# A nanobody against an Mth938-like protein, mutation by mutation

The surface this nanobody covered was a stretch of β-strand and the helices beside it, on an Mth938-like domain-containing protein from Thermodesulfobacteriota. It offered exposed backbone, hydrophobic side chains and a few charges. Structures and binding effects alike were computed, and nothing was measured in the laboratory.

Target sequence: MAHIDDYSFGSMTIDGHAFHEDVTIVRGKAAGGWWRKSGHLAGIQDLKDVVAARPKVLVLGTGSSGLLQIDPALPGLLREQGIELIAQPTPQAVATFNRLAQQSLDVAGAFHLTC

Starting nanobody: EVQLQASGGGLVQAGGSLRLSCAASGRTSSVAVMAWFRQAPGKEREFVTAISRIAGVTSYTDSVKGRFTISRDNAKNTVYLEMNSLKPEDTAVYYCATGGYWASERFLKGGENYYWGQGTQVTVSS

A model of the two together, with the target as the first chain:
């Protein structure tokens, strides 16, 4: 299971590997370069790898101050795929992700690391 | 549609306990968050606690932390509110509500993102 070791503005360490860009964790594998078509809005098109993995929960980190917006259609579209969305400011999202992963829940993450 | 059935209210002395239940039926696939709100006489409705269906993530308003516990039984589509060490200021109509996803504190505490059930009266006497 992936573990987020540390988060600060613009920086996240996952399983000992540092990331300085937005990052996803899918099936226990972290990948940088999580890019969104609209930089301040997360929509279903930005989460193709997450949807393909069919986790039970997606933890979405909305930035250090929670300013990343959620497409109003996103929660319903994820629910149609059996995925529960938890969208929190990234400091809180880190704690939530680690707790759920520790409990062996099938959880994916997508984290915005800056504002 | 989803239907919410709240129960378990009543009269109790200060320091006592009550357990509220909220059962969801109908289109329960749309239920991702279950929440309790309350409204005391002459006051605005306020957030008490919430729990997410799958992950079991919880949030509590400060005045109930350590005294109230929310839990869920997903097989019965039911959430419970264990209320301990009750105080007269906990007197209110308690409402069960359901939402589509878990978000920020402000989002969870806002009533506009929920489908509402009927309330159940809790009265705490001194």
């Amino acid at each position: 299971m992936a573990h987020i070791d540390d988060y600060s503005f613009g920086s996240m360490t996952i399983d000992g590997h540092a990331f300085h860009e937005d990052v996803t964790i899918v099936r226990g594998k972290a990948a940088g370069g999580w890019w969104r078509k609209s930089g301040h809005l997360a929509g279903i098109q930005d989460l193709k790898d997450v949807v393909a993995a069919r986790p039970k929960v997606l933890v979405l980190g909305t930035g250090s101050s929670g300013l990343l917006q959620i497409d109003p259609a996103l929660p319903g579209l994820l629910r149609e795929q059996g995925i529960e969305l938890i969208a929190q400011p990234t400091p809180q999202a880190v704690a939530t992700f680690n707790r759920l992963a520790q409990q062996s829940l099938d959880v994916a993450g997508a984290f915005h690391l800056t504002c | 549609e989803v239907q919410l059935q709240a129960s378990g209210g009543g009269l109790v002395q200060a320091g006592g306990s009550l357990r509220l239940s909220c059962a969801a039926s109908g289109r329960t696939s749309s239920v991702a968050v279950m929440a309790w709100f309350r409204q005391a006489p002459g006051k605005e409705r306020e957030f008490v606690t919430a729990i997410s269906r799958i992950a079991g993530v919880t949030s509590y308003t400060d005045s109930v932390k350590g005294r109230f516990t929310i839990s869920r039984d997903n097989a019965k589509n039911t959430v419970y509110l264990e209320m301990n060490s009750l105080k007269p200021e906990d007197t209110a109509v308690y409402y069960c509500a359901t939402g589509g996803y878990w978000a920020s504190e402000r989002f969870l505490k806002g009533g506009e993102n929920y489908y509402w059930g009927q309330g159940t009266q809790v009265t705490v006497s001194s």

Numbering runs sequentially along each chain, without an antibody scheme. At the start, the binder's CDR2 loop gathered around target Glu84 and touched target Val57, Ile86 and Leu100. CDR3 reached target Pro75 and Arg79 and paired with the strand's backbone at Leu85 and Ala87. Every mutation was made in the binder, on the best design so far, called the incumbent.

## 1. Position 57

Mutating valine 57 to leucine, in CDR2, increased predicted affinity, and this variant became the incumbent. Both side chains rested against target Ile86, while binder Trp102 lost its contact with target Gln88. Leucine's longer reach may have improved the fit, but the contacts alone did not explain the gain.

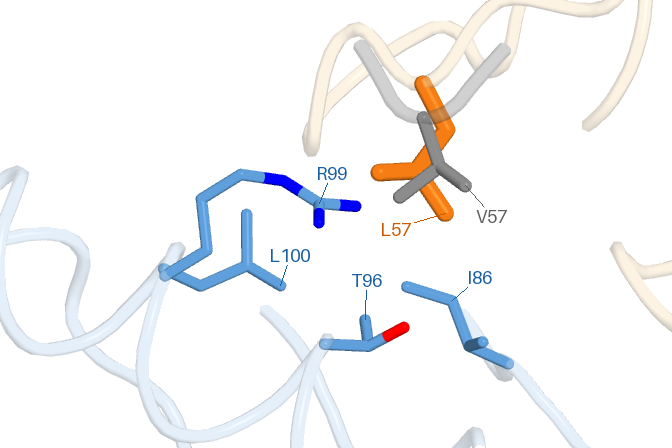
Valine 57 to leucine near target Ile86, Thr96, Arg99 and Leu100, with the old side chain gray, the new one orange and target residues blue. Here and below, any dashes link polar atoms that lie close in one sampled model; the text follows the consensus of the predictions, so the two can differ.

## 2. Positions 52 and 54

Serine 52 to tyrosine, together with isoleucine 54 to tyrosine, made predicted binding much weaker. In the incumbent, both CDR2 residues hydrogen-bonded to target Glu84, and Ile54 also lay against target Val57. The variant could not be placed reliably, perhaps because two aromatic rings overcrowded the loop.

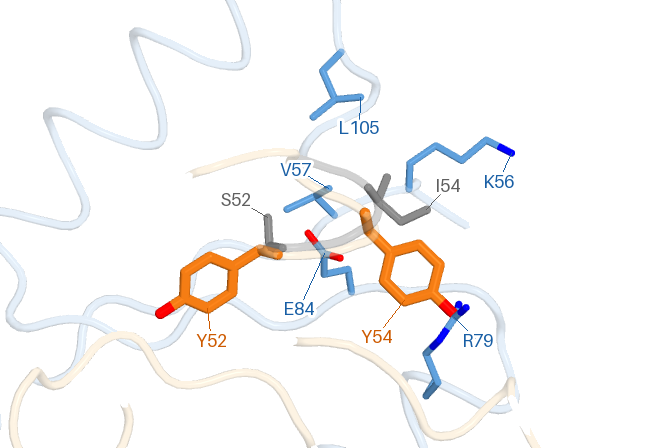
Serine 52 and isoleucine 54 to tyrosine, laid onto the incumbent's pose near target Val57 and Glu84.

## 3. Positions 32 and 102

Next came alanine 32 to arginine and tryptophan 102 to leucine, and predicted affinity decreased. In CDR1, the arginine gained contacts with target Arg79, Gly82 and Glu84. In CDR3, the leucine kept tryptophan's backbone bond to target Ala87 but lost the bond to Leu85 and the packing against Ile86. Those losses plausibly outweighed the gains, which included a backbone bond from binder Ser104 to target Ala87.

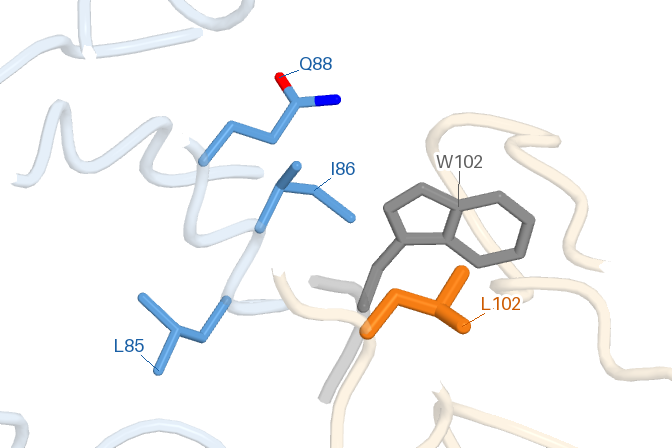
Tryptophan 102 to leucine beside target Leu85, Ile86 and Gln88.

## 4. Position 54

Isoleucine 54 to arginine gave weaker predicted binding. The arginine bonded to the backbone of target Lys56 and Gly82, but contact with target Val57 disappeared, as did the bond from binder Ser52 to target Glu84. New polar contacts apparently could not replace a compact hydrophobic fit.

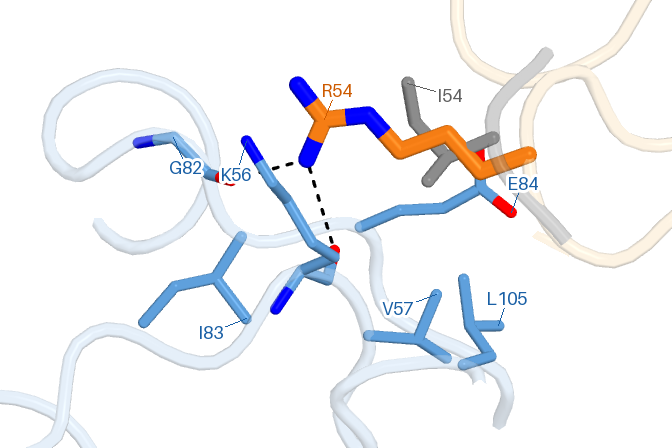
Isoleucine 54 to arginine among target Lys56, Val57, Gly82 and Glu84.

## 5. Positions 100 and 104

With glycine 100 to aspartate and serine 104 to threonine, both in CDR3, predicted affinity rose, giving a new incumbent. The old residues had only grazed the target. Now the aspartate sat against target Pro75 and formed a salt bridge with Arg79, while the threonine, a methyl group larger than serine, met target Pro89. Either mutation could have supplied the gain.

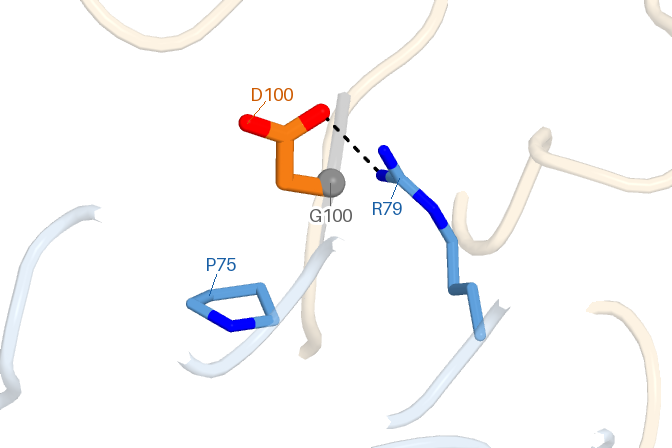
Glycine 100 to aspartate beside target Pro75 and Arg79.

## 6. Positions 32 and 52

Combining alanine 32 to asparagine with serine 52 to asparagine sharply decreased predicted affinity. Both asparagines pressed against target Glu84, and position 52 kept its hydrogen bond. The contacts did not account for the drop, although crowding around the glutamate was a possibility.

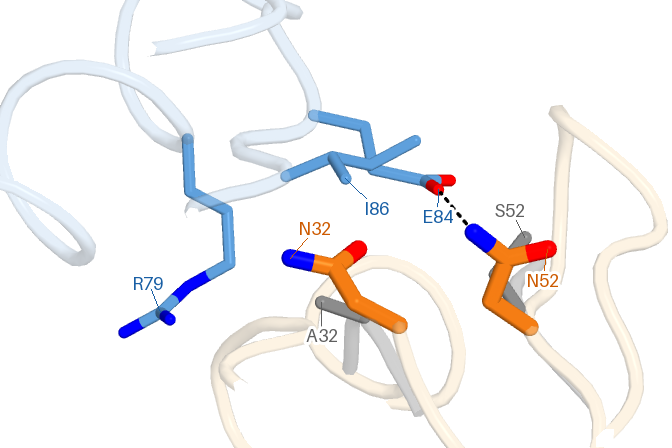
Serine 52 and alanine 32 to asparagine near target Arg79, Glu84 and Ile86.

## 7. Position 101

Tyrosine 101 to proline left predicted binding far weaker. The tyrosine had covered target Pro75, Leu85 and Ala87, whereas the proline made no lasting contact. Next door, binder Trp102 picked up target Pro75 but lost Ile86 and both backbone bonds to the strand. Proline restricts the backbone and lacks an amide hydrogen, so it probably disrupted the strand pairing as well as removing the aromatic surface.

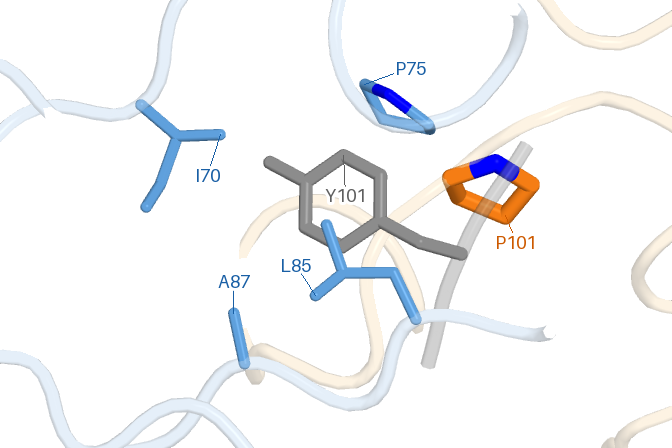
Tyrosine 101 to proline near target Ile70, Pro75, Leu85 and Ala87.

## 8. Positions 31 and 100

After valine 31 to tyrosine and aspartate 100 to proline, predicted affinity was essentially unchanged, and the incumbent stayed. Position 31, in CDR1, still only brushed target Arg79. The proline gave up the salt bridge and the contact with target Pro75 for a backbone hydrogen bond to Arg79, suggesting that the charge pair was replaceable.

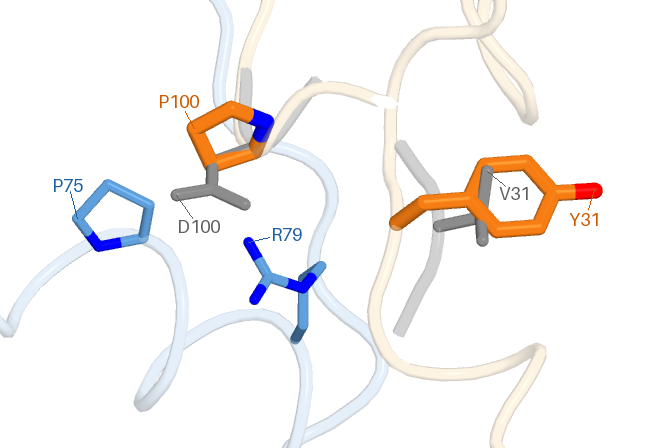
Aspartate 100 to proline and valine 31 to tyrosine near target Pro75 and Arg79.

## 9. Positions 100 and 103

Aspartate 100 to tyrosine, paired with alanine 103 to phenylalanine, produced a large decrease in predicted affinity. The tyrosine scarcely reached target Arg79 and lost Pro75. The phenylalanine found target Ile70 and Ala87 but forfeited alanine's backbone bond to Gln88. Bulky rings may have kept CDR3 from seating properly.

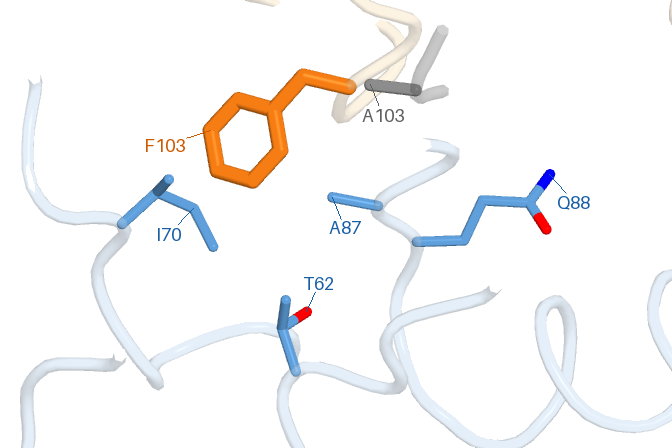
Alanine 103 to phenylalanine near target Thr62, Ile70, Ala87 and Gln88.

## 10. Positions 52 and 57

Serine 52 to arginine with leucine 57 to isoleucine weakened predicted binding greatly. The original pair had held target Glu84 and Ile86, but the variant had no dependable pose. Arginine could in principle pair with the glutamate, yet its length may not have fitted here. The isoleucine's share in the loss was unresolved.

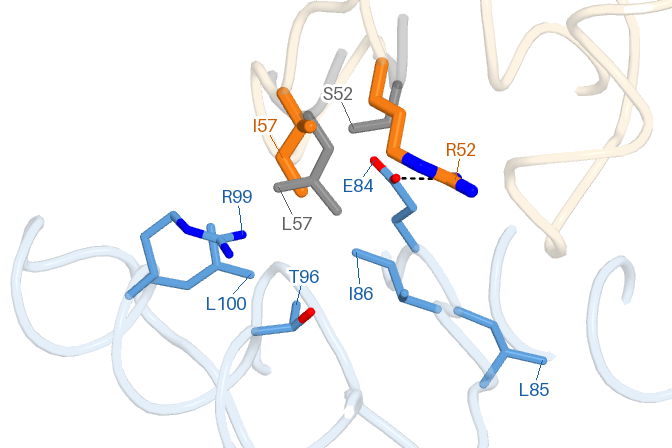
Leucine 57 to isoleucine and serine 52 to arginine near target Glu84, Ile86 and Leu100.

## 11. Position 55

When alanine 55 to tyrosine was tried in CDR2, predicted affinity fell steeply. The alanine had tucked against target Leu100, while the tyrosine lay by Lys56, Gly82 and Glu84 instead. The whole pose shifted, separating binder Ile54 from target Val57 and binder Leu57 from target Ile86. The original pose seemingly had no room for a ring here.

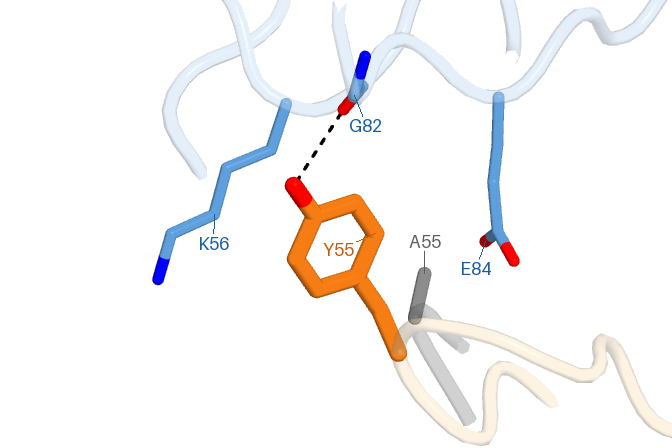
Alanine 55 to tyrosine near target Lys56, Gly82 and Glu84, with the old binder laid onto the new pose.

## 12. Positions 54 and 102

For isoleucine 54 to glutamate plus tryptophan 102 to leucine, predicted binding was much weaker. No trustworthy pose emerged. The variant replaced the side chains that had covered target Val57 and Ile86, and probably brought a repelling negative charge close to target Glu84.

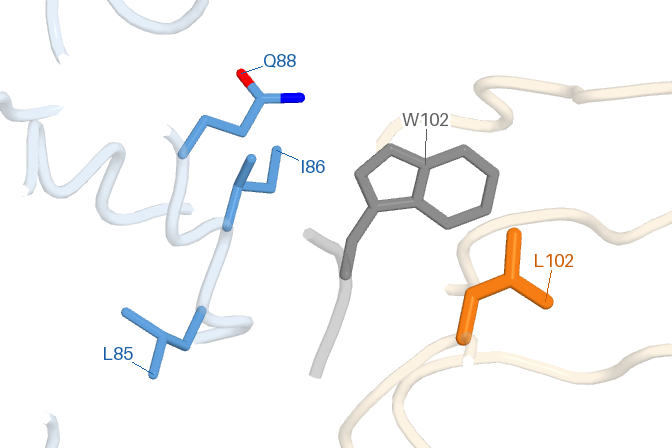
Tryptophan 102 to leucine near target Leu85, Ile86 and Gln88, laid onto the incumbent's pose.

## 13. Positions 31 and 53

Valine 31 to isoleucine and arginine 53 to tryptophan together made predicted binding stronger, and the variant took over as incumbent. Position 31 went from a glancing contact to a backbone hydrogen bond with target Arg79. Position 53, in CDR2, kept its backbone bond to target Glu84. Since both bonds used the main chain, the side chains may have helped indirectly by shaping the loops.

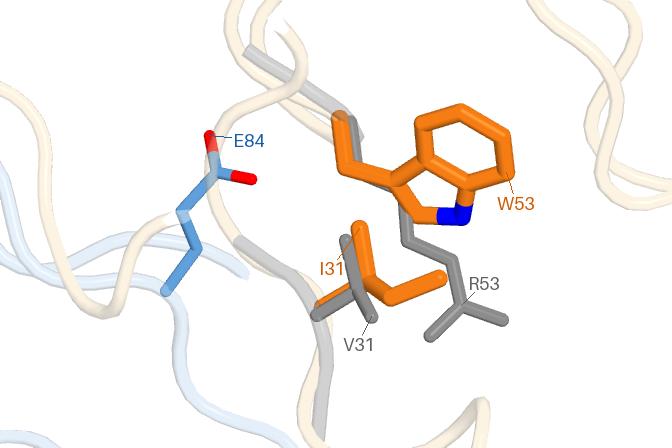
Arginine 53 to tryptophan and valine 31 to isoleucine, with target Glu84.

## 14. Position 111

Glycine 111 to proline lowered predicted affinity. Neither residue made steady contact with the target, yet binder Ala103 lost its bond to target Gln88, while binder Leu57 gained contact with target Thr96. Stiffening CDR3 may have disturbed its binding segment from a distance.

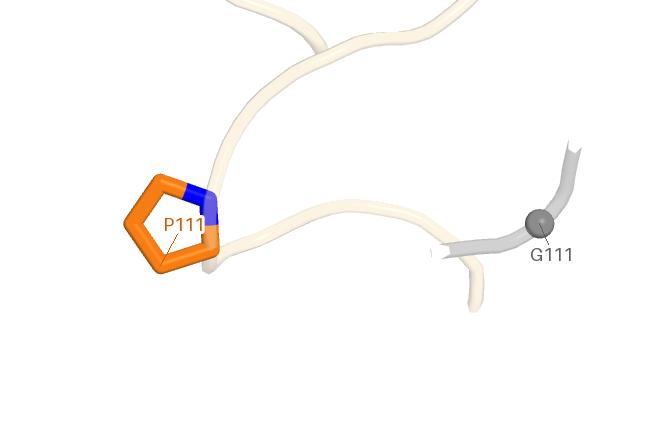
Glycine 111 to proline, with the old binder laid onto the new pose and no target residue close enough to draw.

## 15. Positions 101 and 103

Tyrosine 101 to isoleucine, alongside alanine 103 to serine, resulted in weaker predicted binding. The isoleucine retained target Pro75 and Leu85 but missed Ile70 and Ala87, which the broader tyrosine had reached. The serine lost the backbone bond to target Gln88. Binder Leu57 again met target Thr96, apparently without compensating.

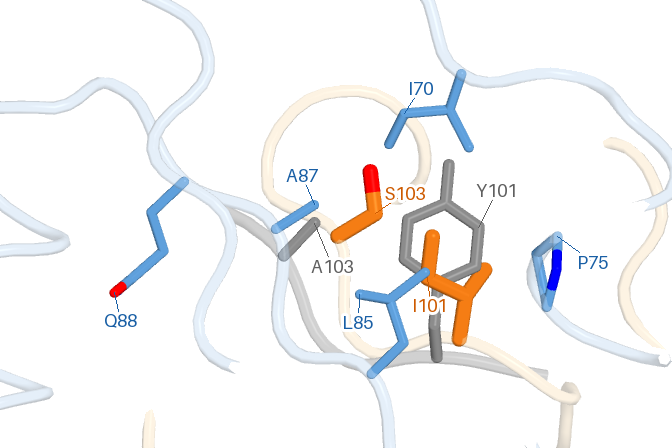
Tyrosine 101 to isoleucine and alanine 103 to serine near target Ile70, Pro75, Leu85, Ala87 and Gln88.

## 16. Position 109

With lysine 109 to alanine, predicted affinity decreased. This CDR3 position had no persistent target contact before or after, but binder Ala103 let go of target Gln88 and binder Thr104 left target Pro89. The lysine may have supported the loop's shape.

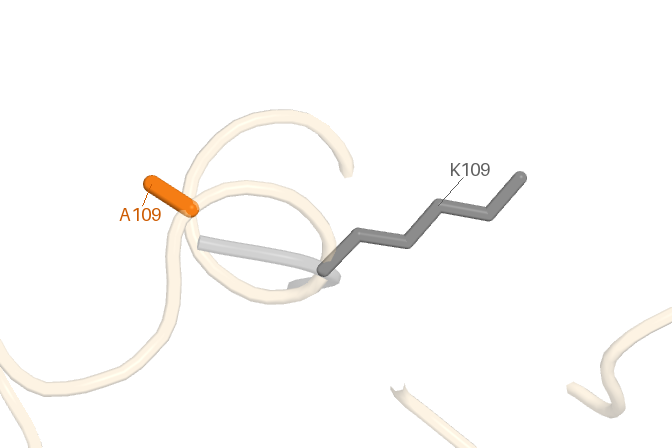
Lysine 109 to alanine, with the old binder laid onto the new pose and no target residue within drawing range.

## What this target wants

The best design was variant 13, with a confidently modelled interface and much stronger predicted binding than the start. It carried valine 31 to isoleucine, arginine 53 to tryptophan, valine 57 to leucine, glycine 100 to aspartate and serine 104 to threonine.

Final nanobody: EVQLQASGGGLVQAGGSLRLSCAASGRTSSIAVMAWFRQAPGKEREFVTAISWIAGLTSYTDSVKGRFTISRDNAKNTVYLEMNSLKPEDTAVYYCATGDYWATERFLKGGENYYWGQGTQVTVSS

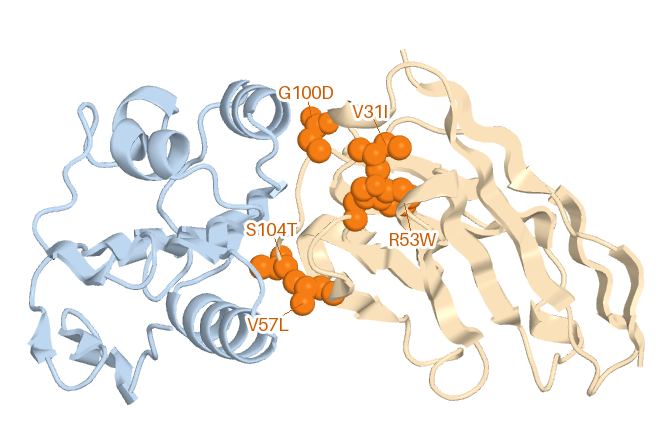
The final complex, with the target pale blue, the binder pale orange and side chains that differ from the start as orange spheres.

The predictions favored a binder that gripped the target strand from Glu84 to Gln88, largely through backbone hydrogen bonds. In CDR2, they favored a small Ser52 bonded to target Glu84, a small Ala55 against target Leu100, and hydrophobic Ile54 and Leu57 covering target Val57 and Ile86.

In CDR3, they favored broad aromatics: Tyr101 across target Ile70, Pro75, Leu85 and Ala87, and Trp102 along the strand. Compact Ala103 and Thr104 extended the contact to target Gln88 and Pro89. Binder Asp100 touched target Pro75, but its salt bridge was absent from the final model, where the backbone of binder Ser29 and Ile31 held target Arg79.

The predictions argued against bulk at binder position 55, charge at 54, proline at 101 and replacing Lys109 or Gly111, which seemed to support CDR3 indirectly. Larger residues at 52 or 103 and leucine at 102 also fared poorly, though they were only tried alongside other mutations.